# Designing a minibinder against a DUF4258 protein

The target is a DUF4258 domain-containing protein from an Anaerolineales bacterium, and the sequence used here may be just one domain of it. The site spans helices and loops, and mixes hydrophobic side chains with polar and charged ones.

Target sequence: MTKINFELIREKVREGDYEISVHATERMRRRGITLDHVENAIISGEIIERDPRARPFPKCIFWGFTVPKGESIHVVCSITPKSKVVTVYFPEEDEWARDRYRAGEL

Starting minibinder, 91 residues: MSYKEKLKKLIREYRRLSKRRSTRRERKRLYMRLYFFLADEFQFDEDILELILSFFDNNDEKFIRIMNYLINSEEYEEIVDKILKELKKEQ

Predicted complex (target, then binder):
């Protein structure tokens, strides 16, 4: 039985061995999110949610910040069959706080 | 700089990456730049962009021919018609 290590996505992104969905690409364009923002969030950001039971594929959420504005972004990735950016967005400030609450089990 | 000059520069970079061994990261960066450029300058929707860019890795000659149609055409409807004809004829 293979255990899911979402941290492996970071190495795949460093190597450029990953996909970006057309949906995520269009959201990046419309919201002014750059490839650097996405890659930095995955490589150096924090995994704030892991869903190894997600259908159709296991997924996780990376949290990072834009430069220079410092705005939070969420990058949703799947790991199987290949590392893939599924979507990207700017969470609202209330959503960010609620997400940390849920993840921190307060 | 005109959109035609910008597109010619992107096509030159594409040719350079095709002639030499390039990393996946270099190619992904160029793919994203072309996507953003085509979406912004020609107002193509996602379906048309996906179709055009499907040749980026699969058929260098067809991709360059389509990009040359974009450079040489003056009307968006003419451009779309030429692209669709090219795609249907050659699969």
């Amino acid at each position: 039985m293979t255990k899911i290590n979402f941290e492996l996505i970071r190495e795949k992104v460093r190597e450029g061995d990953y996909e970006i969905s057309v949906h995520a690409t269009e959201r990046m364009r419309r919201r002014g999110i750059t490839l650097d923002h996405v890659e930095n969030a995955i490589i150096s950001g924090e995994i704030i949610e892991r869903d190894p039971r997600a259908r159709p594929f296991p997924k996780c959420i990376f949290w990072g910040f834009t430069v220079p504005k410092g705005e939070s972004i969420h990058v949703v990735c799947s790991i199987t069959p290949k590392s893939k950016v599924v979507t990207v967005y700017f969470p609202e400030e209330d959503e960010w706080a609620r997400d940390r609450y849920r993840a921190g089990e307060l | 700089m005109s959109y035609k000059e910008k597109l010619k520069k992107l096509i030159r970079e594409y040719r350079r990456l095709s002639k030499r061994r390039s990393t996946r990261r270099e190619r992904k960066r160029l793919y994203m730049r072309l996507y953003f450029f085509l979406a912004d300058e020609f107002q193509f929707d996602e379906d048309i962009l996906e179709l055009i860019l499907s040749f980026f890795d699969n058929n260098d000659e067809k991709f360059i021919r389509i990009m040359n149609y974009l450079i040489n055409s003056e009307e968006y409807e003419e451009i779309v018609d030429k692209i669709l004809k090219e795609l249907k004829k050659e699969q």

Every structure and every judgment about binding here comes from computation, not from measurement. Each design makes substitutions in the reference, meaning the best binder so far, and is compared with it. The first reference is the starting minibinder, which cannot be placed on the target with confidence.

## The middle of binder helix 2

What happens on changing tyrosine 35 to leucine and phenylalanine 36 to glutamine?

Result: The design ranks worse than the reference and is set aside. Two neighboring aromatic rings leave helix 2, but neither binder has a reliable placement, so contacts cannot explain the difference.

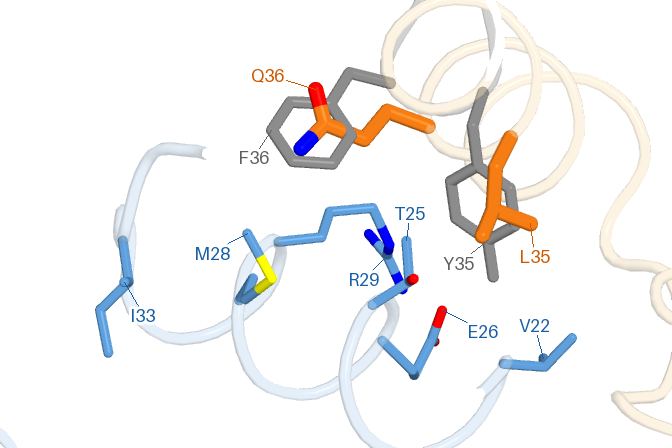
Tyrosine 35 to leucine and phenylalanine 36 to glutamine, with old side chains gray, new ones orange, and target residues, including Thr25, Glu26 and Arg29, blue. These views use one predicted model apiece and draw its polar contacts as dashes; the text goes by what most predictions agree on, which may be fewer bonds.

How does methionine 32 to isoleucine fare?

Result: Predicted binding is far stronger, and this design becomes the reference. The binder now takes up a definite position, with its Ile32 against target Thr25. Isoleucine is shorter and less flexible than methionine, which may let helix 2 settle closely onto the target.

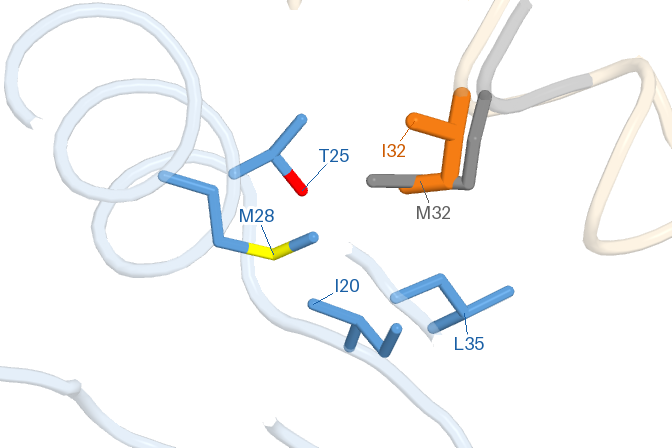
Methionine 32 to isoleucine, with target Ile20, Thr25, Met28 and Leu35.

## Along helix 2 and its neighbors

What follows from tyrosine 31 to phenylalanine together with glutamate 46 to alanine?

Result: The pair scores below the reference and is dropped. Binder Tyr31 grazes target Val22 and Thr25, while phenylalanine, lacking the hydroxyl, grazes only Thr25. On helix 3, binder Glu46 rests against target Val22 and Glu26, but alanine hardly reaches Val22. Either loss of contact could be responsible.

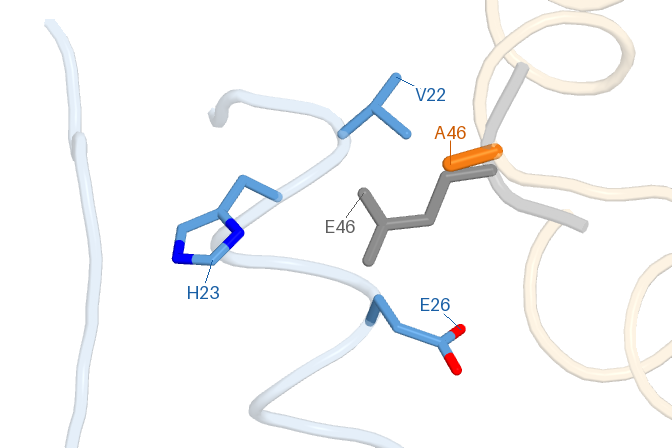
Glutamate 46 to alanine, with target Val22, His23 and Glu26.

What about arginine 25 to tyrosine with tyrosine 35 to asparagine?

Result: Predicted affinity is far lower, so the reference stays. In the reference, binder Arg25 forms a salt bridge with target Glu39, while binder Tyr35 lies across target Val22, Thr25 and Glu26, hydrogen bonding to the last. The new design gives up both that charge and that ring, and has no dependable placement.

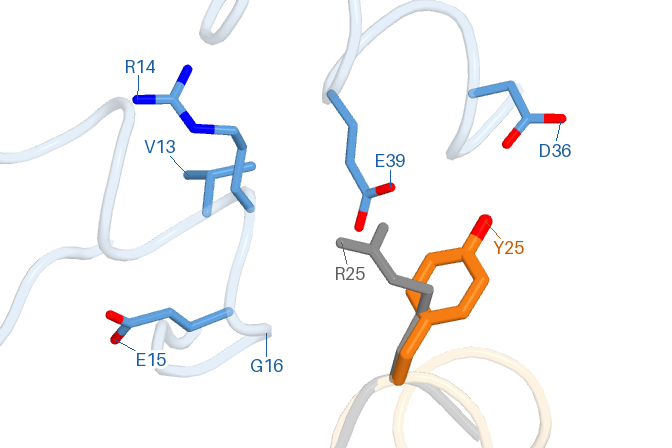
Arginine 25 to tyrosine, laid onto the earlier design's pose, with target Val13, Arg14 and Glu39.

How does the binder respond to serine 18 to valine and lysine 28 to isoleucine?

Result: The combination is computed to be favorable, and both substitutions carry forward. Position 18, on helix 1, has no lasting target contact before or after. Binder Lys28 touches target Tyr18, Ile20 and Leu35 and hydrogen bonds to the Tyr18 backbone; isoleucine keeps only the packing against Tyr18. Meanwhile, binder Arg29 and Ile32 gain contact with target Leu35. A better seating of the helix may outweigh the lost hydrogen bond, though neither substitution is tested alone.

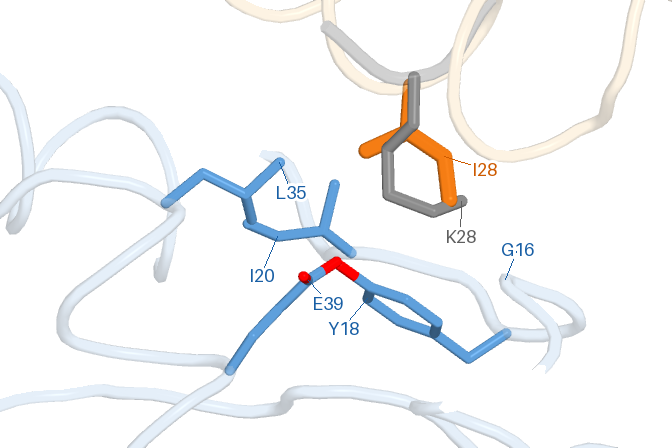
Lysine 28 to isoleucine, with target Tyr18, Ile20 and Leu35.

## The face of helix 2, from position 28 to 39

What comes of tyrosine 35 to lysine plus alanine 39 to glutamate?

Result: This design ranks far worse and is not kept. In the reference, binder Tyr35 covers target Val22, Thr25, Glu26 and Arg29, and binder Ala39 also meets that arginine. With long, charged side chains at both positions, the model finds no convincing way to seat the binder.

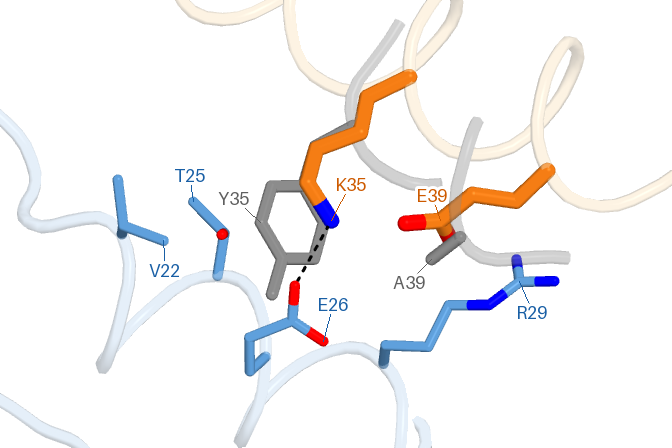
Tyrosine 35 to lysine and alanine 39 to glutamate, with target Val22, Thr25, Glu26 and Arg29.

Where do isoleucine 28 to tryptophan and tyrosine 31 to methionine leave the design?

Result: It scores far below the reference, which stands. Before the substitutions, binder Ile28 leans on target Tyr18, and binder Tyr31 brushes target Ile20, Val22 and Thr25. Afterward, the binder's position is uncertain. Tryptophan may be too bulky here, but losing the tyrosine ring could also matter.

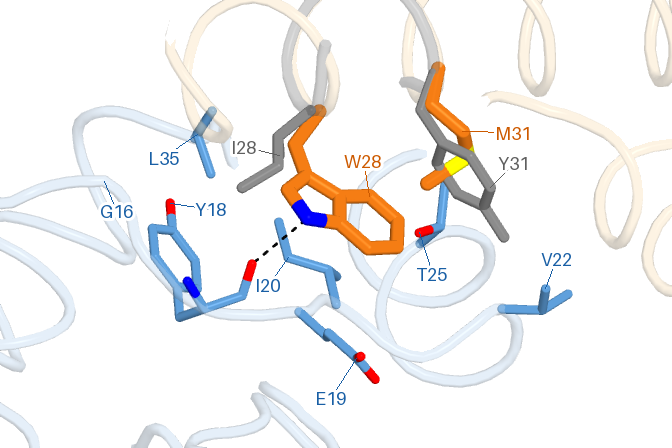
Isoleucine 28 to tryptophan and tyrosine 31 to methionine, with target Tyr18, Ile20, Val22 and Thr25.

What does tyrosine 35 to lysine do by itself?

Result: Predicted binding is far weaker, and tyrosine stays. This substitution alone is enough to leave the complex ill defined. Lysine could in principle pair with target Glu26, but it would also sit near the positive target Arg29. Tyrosine probably suits the spot because it supplies both a hydrogen bond to Glu26 and a broad ring to cover target Val22 and Thr25.

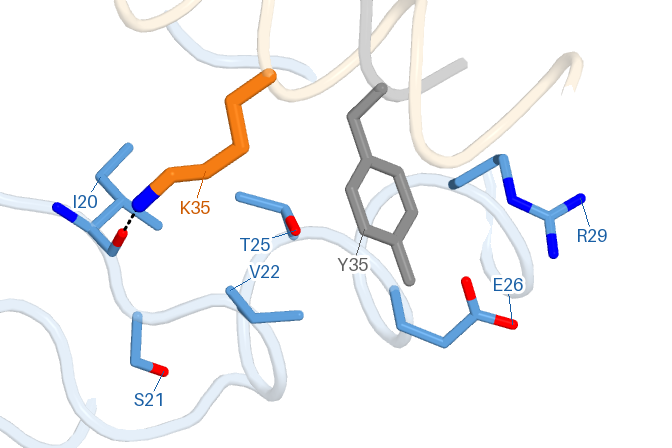
Tyrosine 35 to lysine, with target Val22, Thr25, Glu26 and Arg29.

How does isoleucine 28 to tryptophan fare alongside alanine 39 to aspartate?

Result: The pair is computed to be strongly unfavorable and is discarded. The reference's contacts from Ile28 to target Tyr18 and from Ala39 to target Arg29 give way to an unreliable placement. Both designs containing Trp28 fall far behind, which fits crowding, but each carries a second substitution that could be to blame.

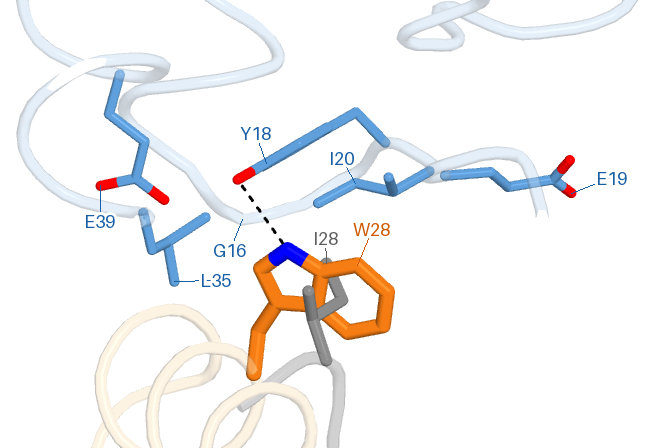
Isoleucine 28 to tryptophan, with target Tyr18, Ile20 and Leu35.

What is the effect of arginine 29 to tyrosine with phenylalanine 36 to lysine?

Result: Predicted affinity is much lower, and the reference is unchanged. Binder Arg29 lies along target Leu35 and forms a salt bridge with target Asp36. Binder Phe36 nestles against target Thr25, Met28 and Arg29. The new design cannot be confidently positioned, perhaps because it loses the salt bridge, puts a positive charge beside a target arginine, or both.

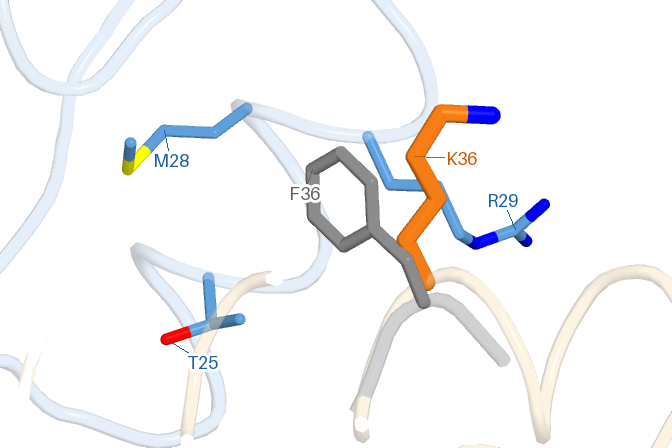
Phenylalanine 36 to lysine, with target Thr25, Met28 and Arg29.

## Helices 2 and 3 together

What happens with isoleucine 32 to methionine and glutamate 46 to leucine?

Result: The design ranks far worse, so neither substitution is retained. In the reference, binder Ile32 touches target Leu35 and binder Glu46 touches target Val22. The new design, like the starting binder, lacks a trustworthy placement. That agrees with the earlier preference for isoleucine over methionine, although Leu46 may contribute.

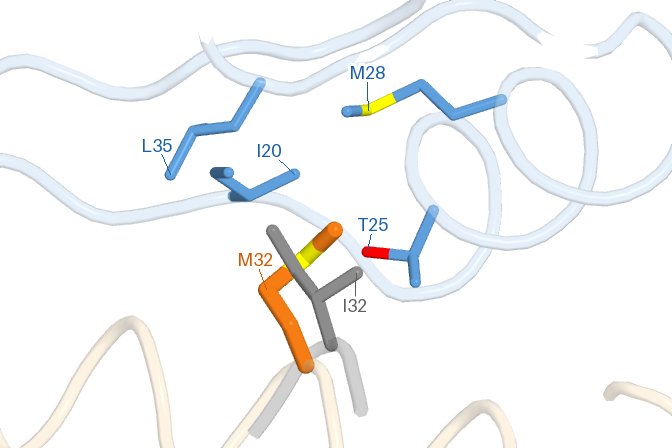
Isoleucine 32 to methionine, with target Ile20, Thr25, Met28 and Leu35.

How do arginine 24 to lysine and leucine 53 to phenylalanine compare with the reference?

Result: Together they score above it, giving a new reference. Binder Lys24 keeps the arginine's salt bridge to target Asp17, remains near the like-charged target Lys82, and loses contact with target Gly16. Position 53, on helix 3, has no consistent target contact in either form. Elsewhere, binder Tyr31 now presses against target Thr25 and hydrogen bonds to it, and binder Glu46 reaches target His23. These gains suggest a subtle adjustment of the interface, which cannot be assigned to one substitution.

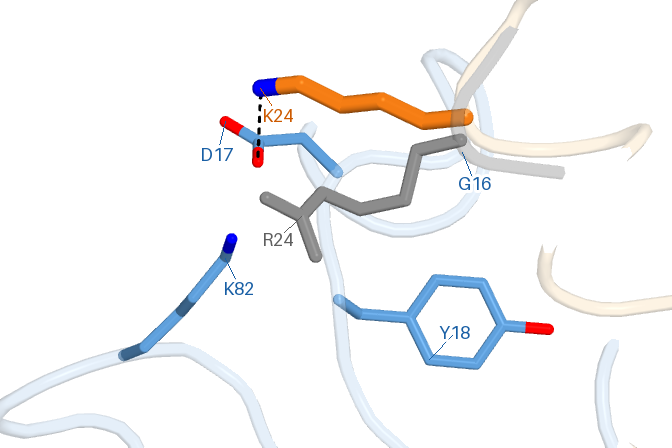
Arginine 24 to lysine, with target Gly16, Asp17, Tyr18 and Lys82.

## Around the two ends of helix 2

What does alanine 39 to tyrosine do?

Result: Predicted binding is much weaker, and alanine stays. Both side chains touch target Arg29, but with the larger one, binder Tyr35 loses its hydrogen bond to target Glu26. Binder Glu46 also leaves target Val22 and comes near the negative target Glu26. The added bulk appears to disturb the neighboring contacts.

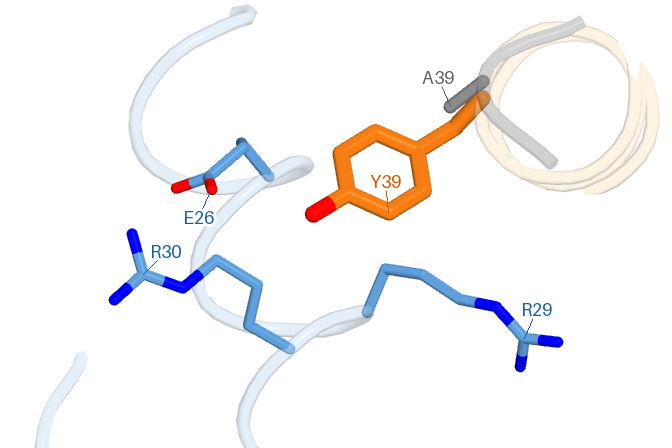
Alanine 39 to tyrosine, with target Glu26, Arg29 and Arg30.

What follows from arginine 25 to glutamate and alanine 39 to leucine?

Result: The design scores far below the reference and is dropped. Binder Arg25 hydrogen bonds to the backbone of target Val13 and Arg14 and pairs with target Glu39. Glutamate cannot donate those hydrogen bonds and would be expected to repel Glu39, while leucine adds bulk where binder Ala39 meets target Arg29. Either could explain why no reliable complex emerges.

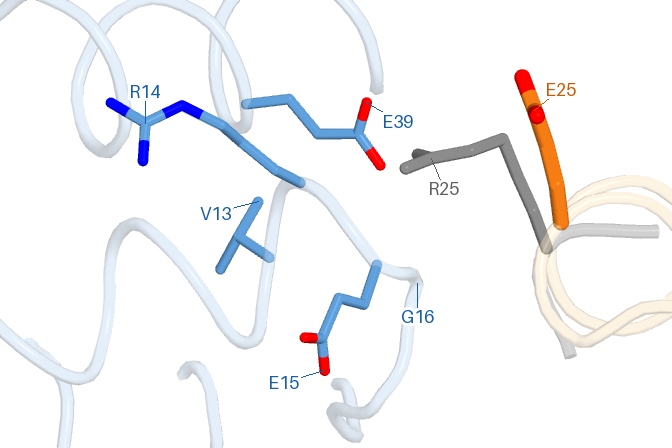
Arginine 25 to glutamate, laid onto the earlier design's pose, with target Val13, Arg14 and Glu39.

How does aspartate 40 to arginine fare?

Result: The substitution is computed to be unfavorable and is not kept. Binder Asp40 forms a salt bridge with target Arg29, whereas arginine finds no steady partner. Losing that charge pair is the likely cost.

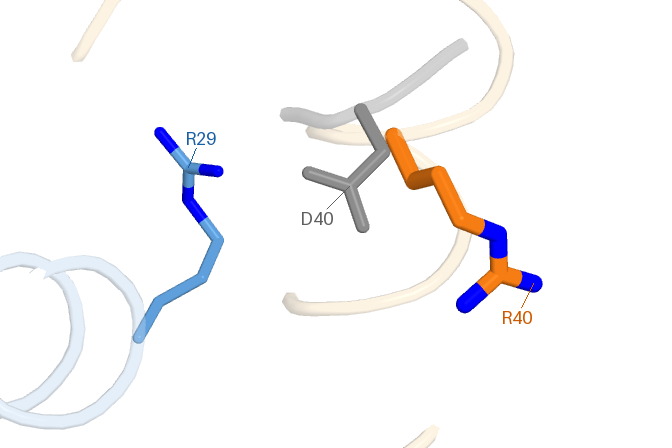
Aspartate 40 to arginine, with target Arg29.

What about glutamate 41 to lysine?

Result: Predicted affinity is about the same, and the reference stays. Neither side chain makes lasting contact with the target, which probably explains why a charge reversal is tolerated here but costly one residue earlier.

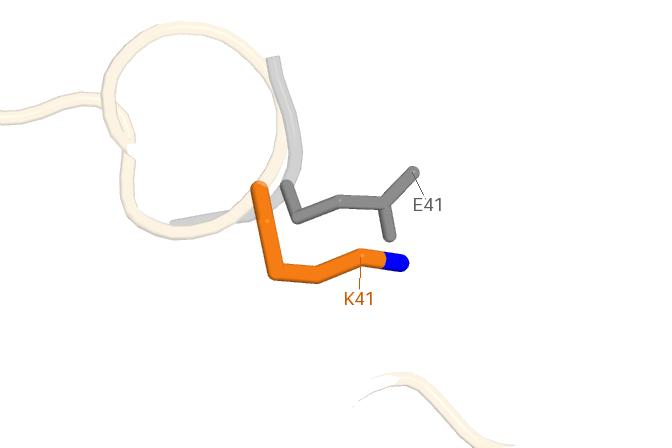
Glutamate 41 to lysine, with no target residue close enough to be drawn.

What comes of threonine 23 to serine with tyrosine 69 to isoleucine?

Result: The design ranks about level with the reference and is not adopted. Position 23 lies in the loop before helix 2 and position 69 on helix 4, and neither engages the target steadily before or after. Binder Lys24 gains contact with target Gly16 and is no longer close to target Lys82, without evident net benefit.

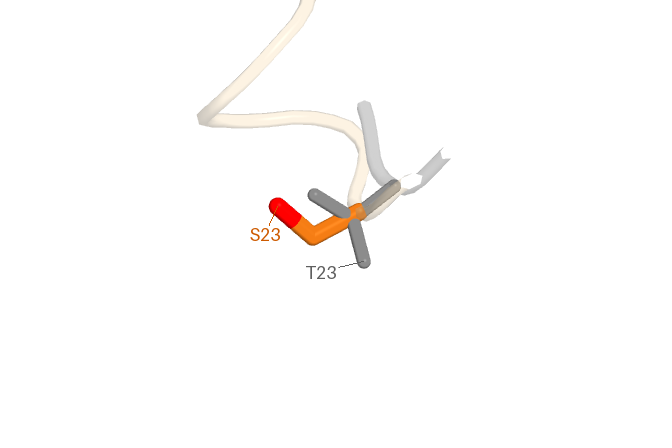
Threonine 23 to serine, with no target residue close enough to be drawn.

## The whole interface

The best design carries serine 18 to valine, arginine 24 to lysine, lysine 28 to isoleucine, methionine 32 to isoleucine and leucine 53 to phenylalanine. It ranks far better than the starting binder, and its interface is predicted with confidence.

Final sequence: MSYKEKLKKLIREYRRLVKRRSTKRERIRLYIRLYFFLADEFQFDEDILELIFSFFDNNDEKFIRIMNYLINSEEYEEIVDKILKELKKEQ

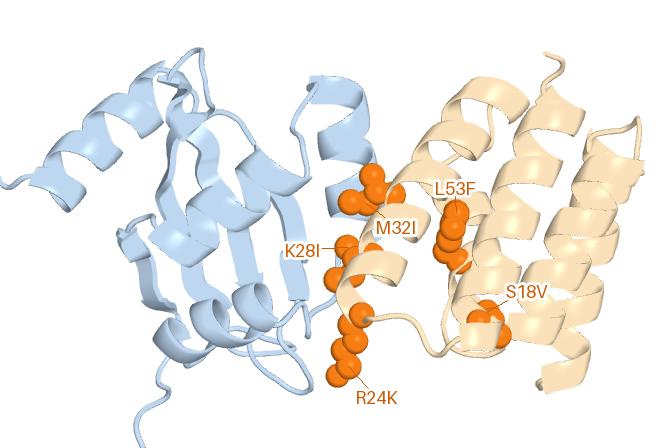
The whole final complex, with the target pale blue, the binder pale orange, and side chains that differ from the start as orange spheres.

The predictions favor a binder whose helix 2 presents a hydrophobic and aromatic center. Ile32, against target Leu35, and Tyr35, covering target Val22 and Thr25 and hydrogen bonding to Glu26, are each supported by a single substitution. So is the small Ala39 beside target Arg29. Evidence from paired substitutions also points to compact Ile28 at target Tyr18 and Leu35, Tyr31 at target Thr25, and Phe36 at target Thr25, Met28 and Arg29.

Around this center, the predictions favor complementary charges. Binder Lys24, Arg25 and Arg29 pair with target Asp17, Glu39 and Asp36, respectively, and binder Asp40 pairs with target Arg29; only the last pairing is tested alone. From helix 3, binder Glu46 and Glu50 rest against target Val22, and Glu46 hydrogen bonds to target His23.

The predictions argue against methionine at binder position 32, lysine at 35, a bulky ring at 39 and arginine at 40. Less directly, they warn against tryptophan at 28 and against giving up the binder's Phe36, Arg25 or Arg29.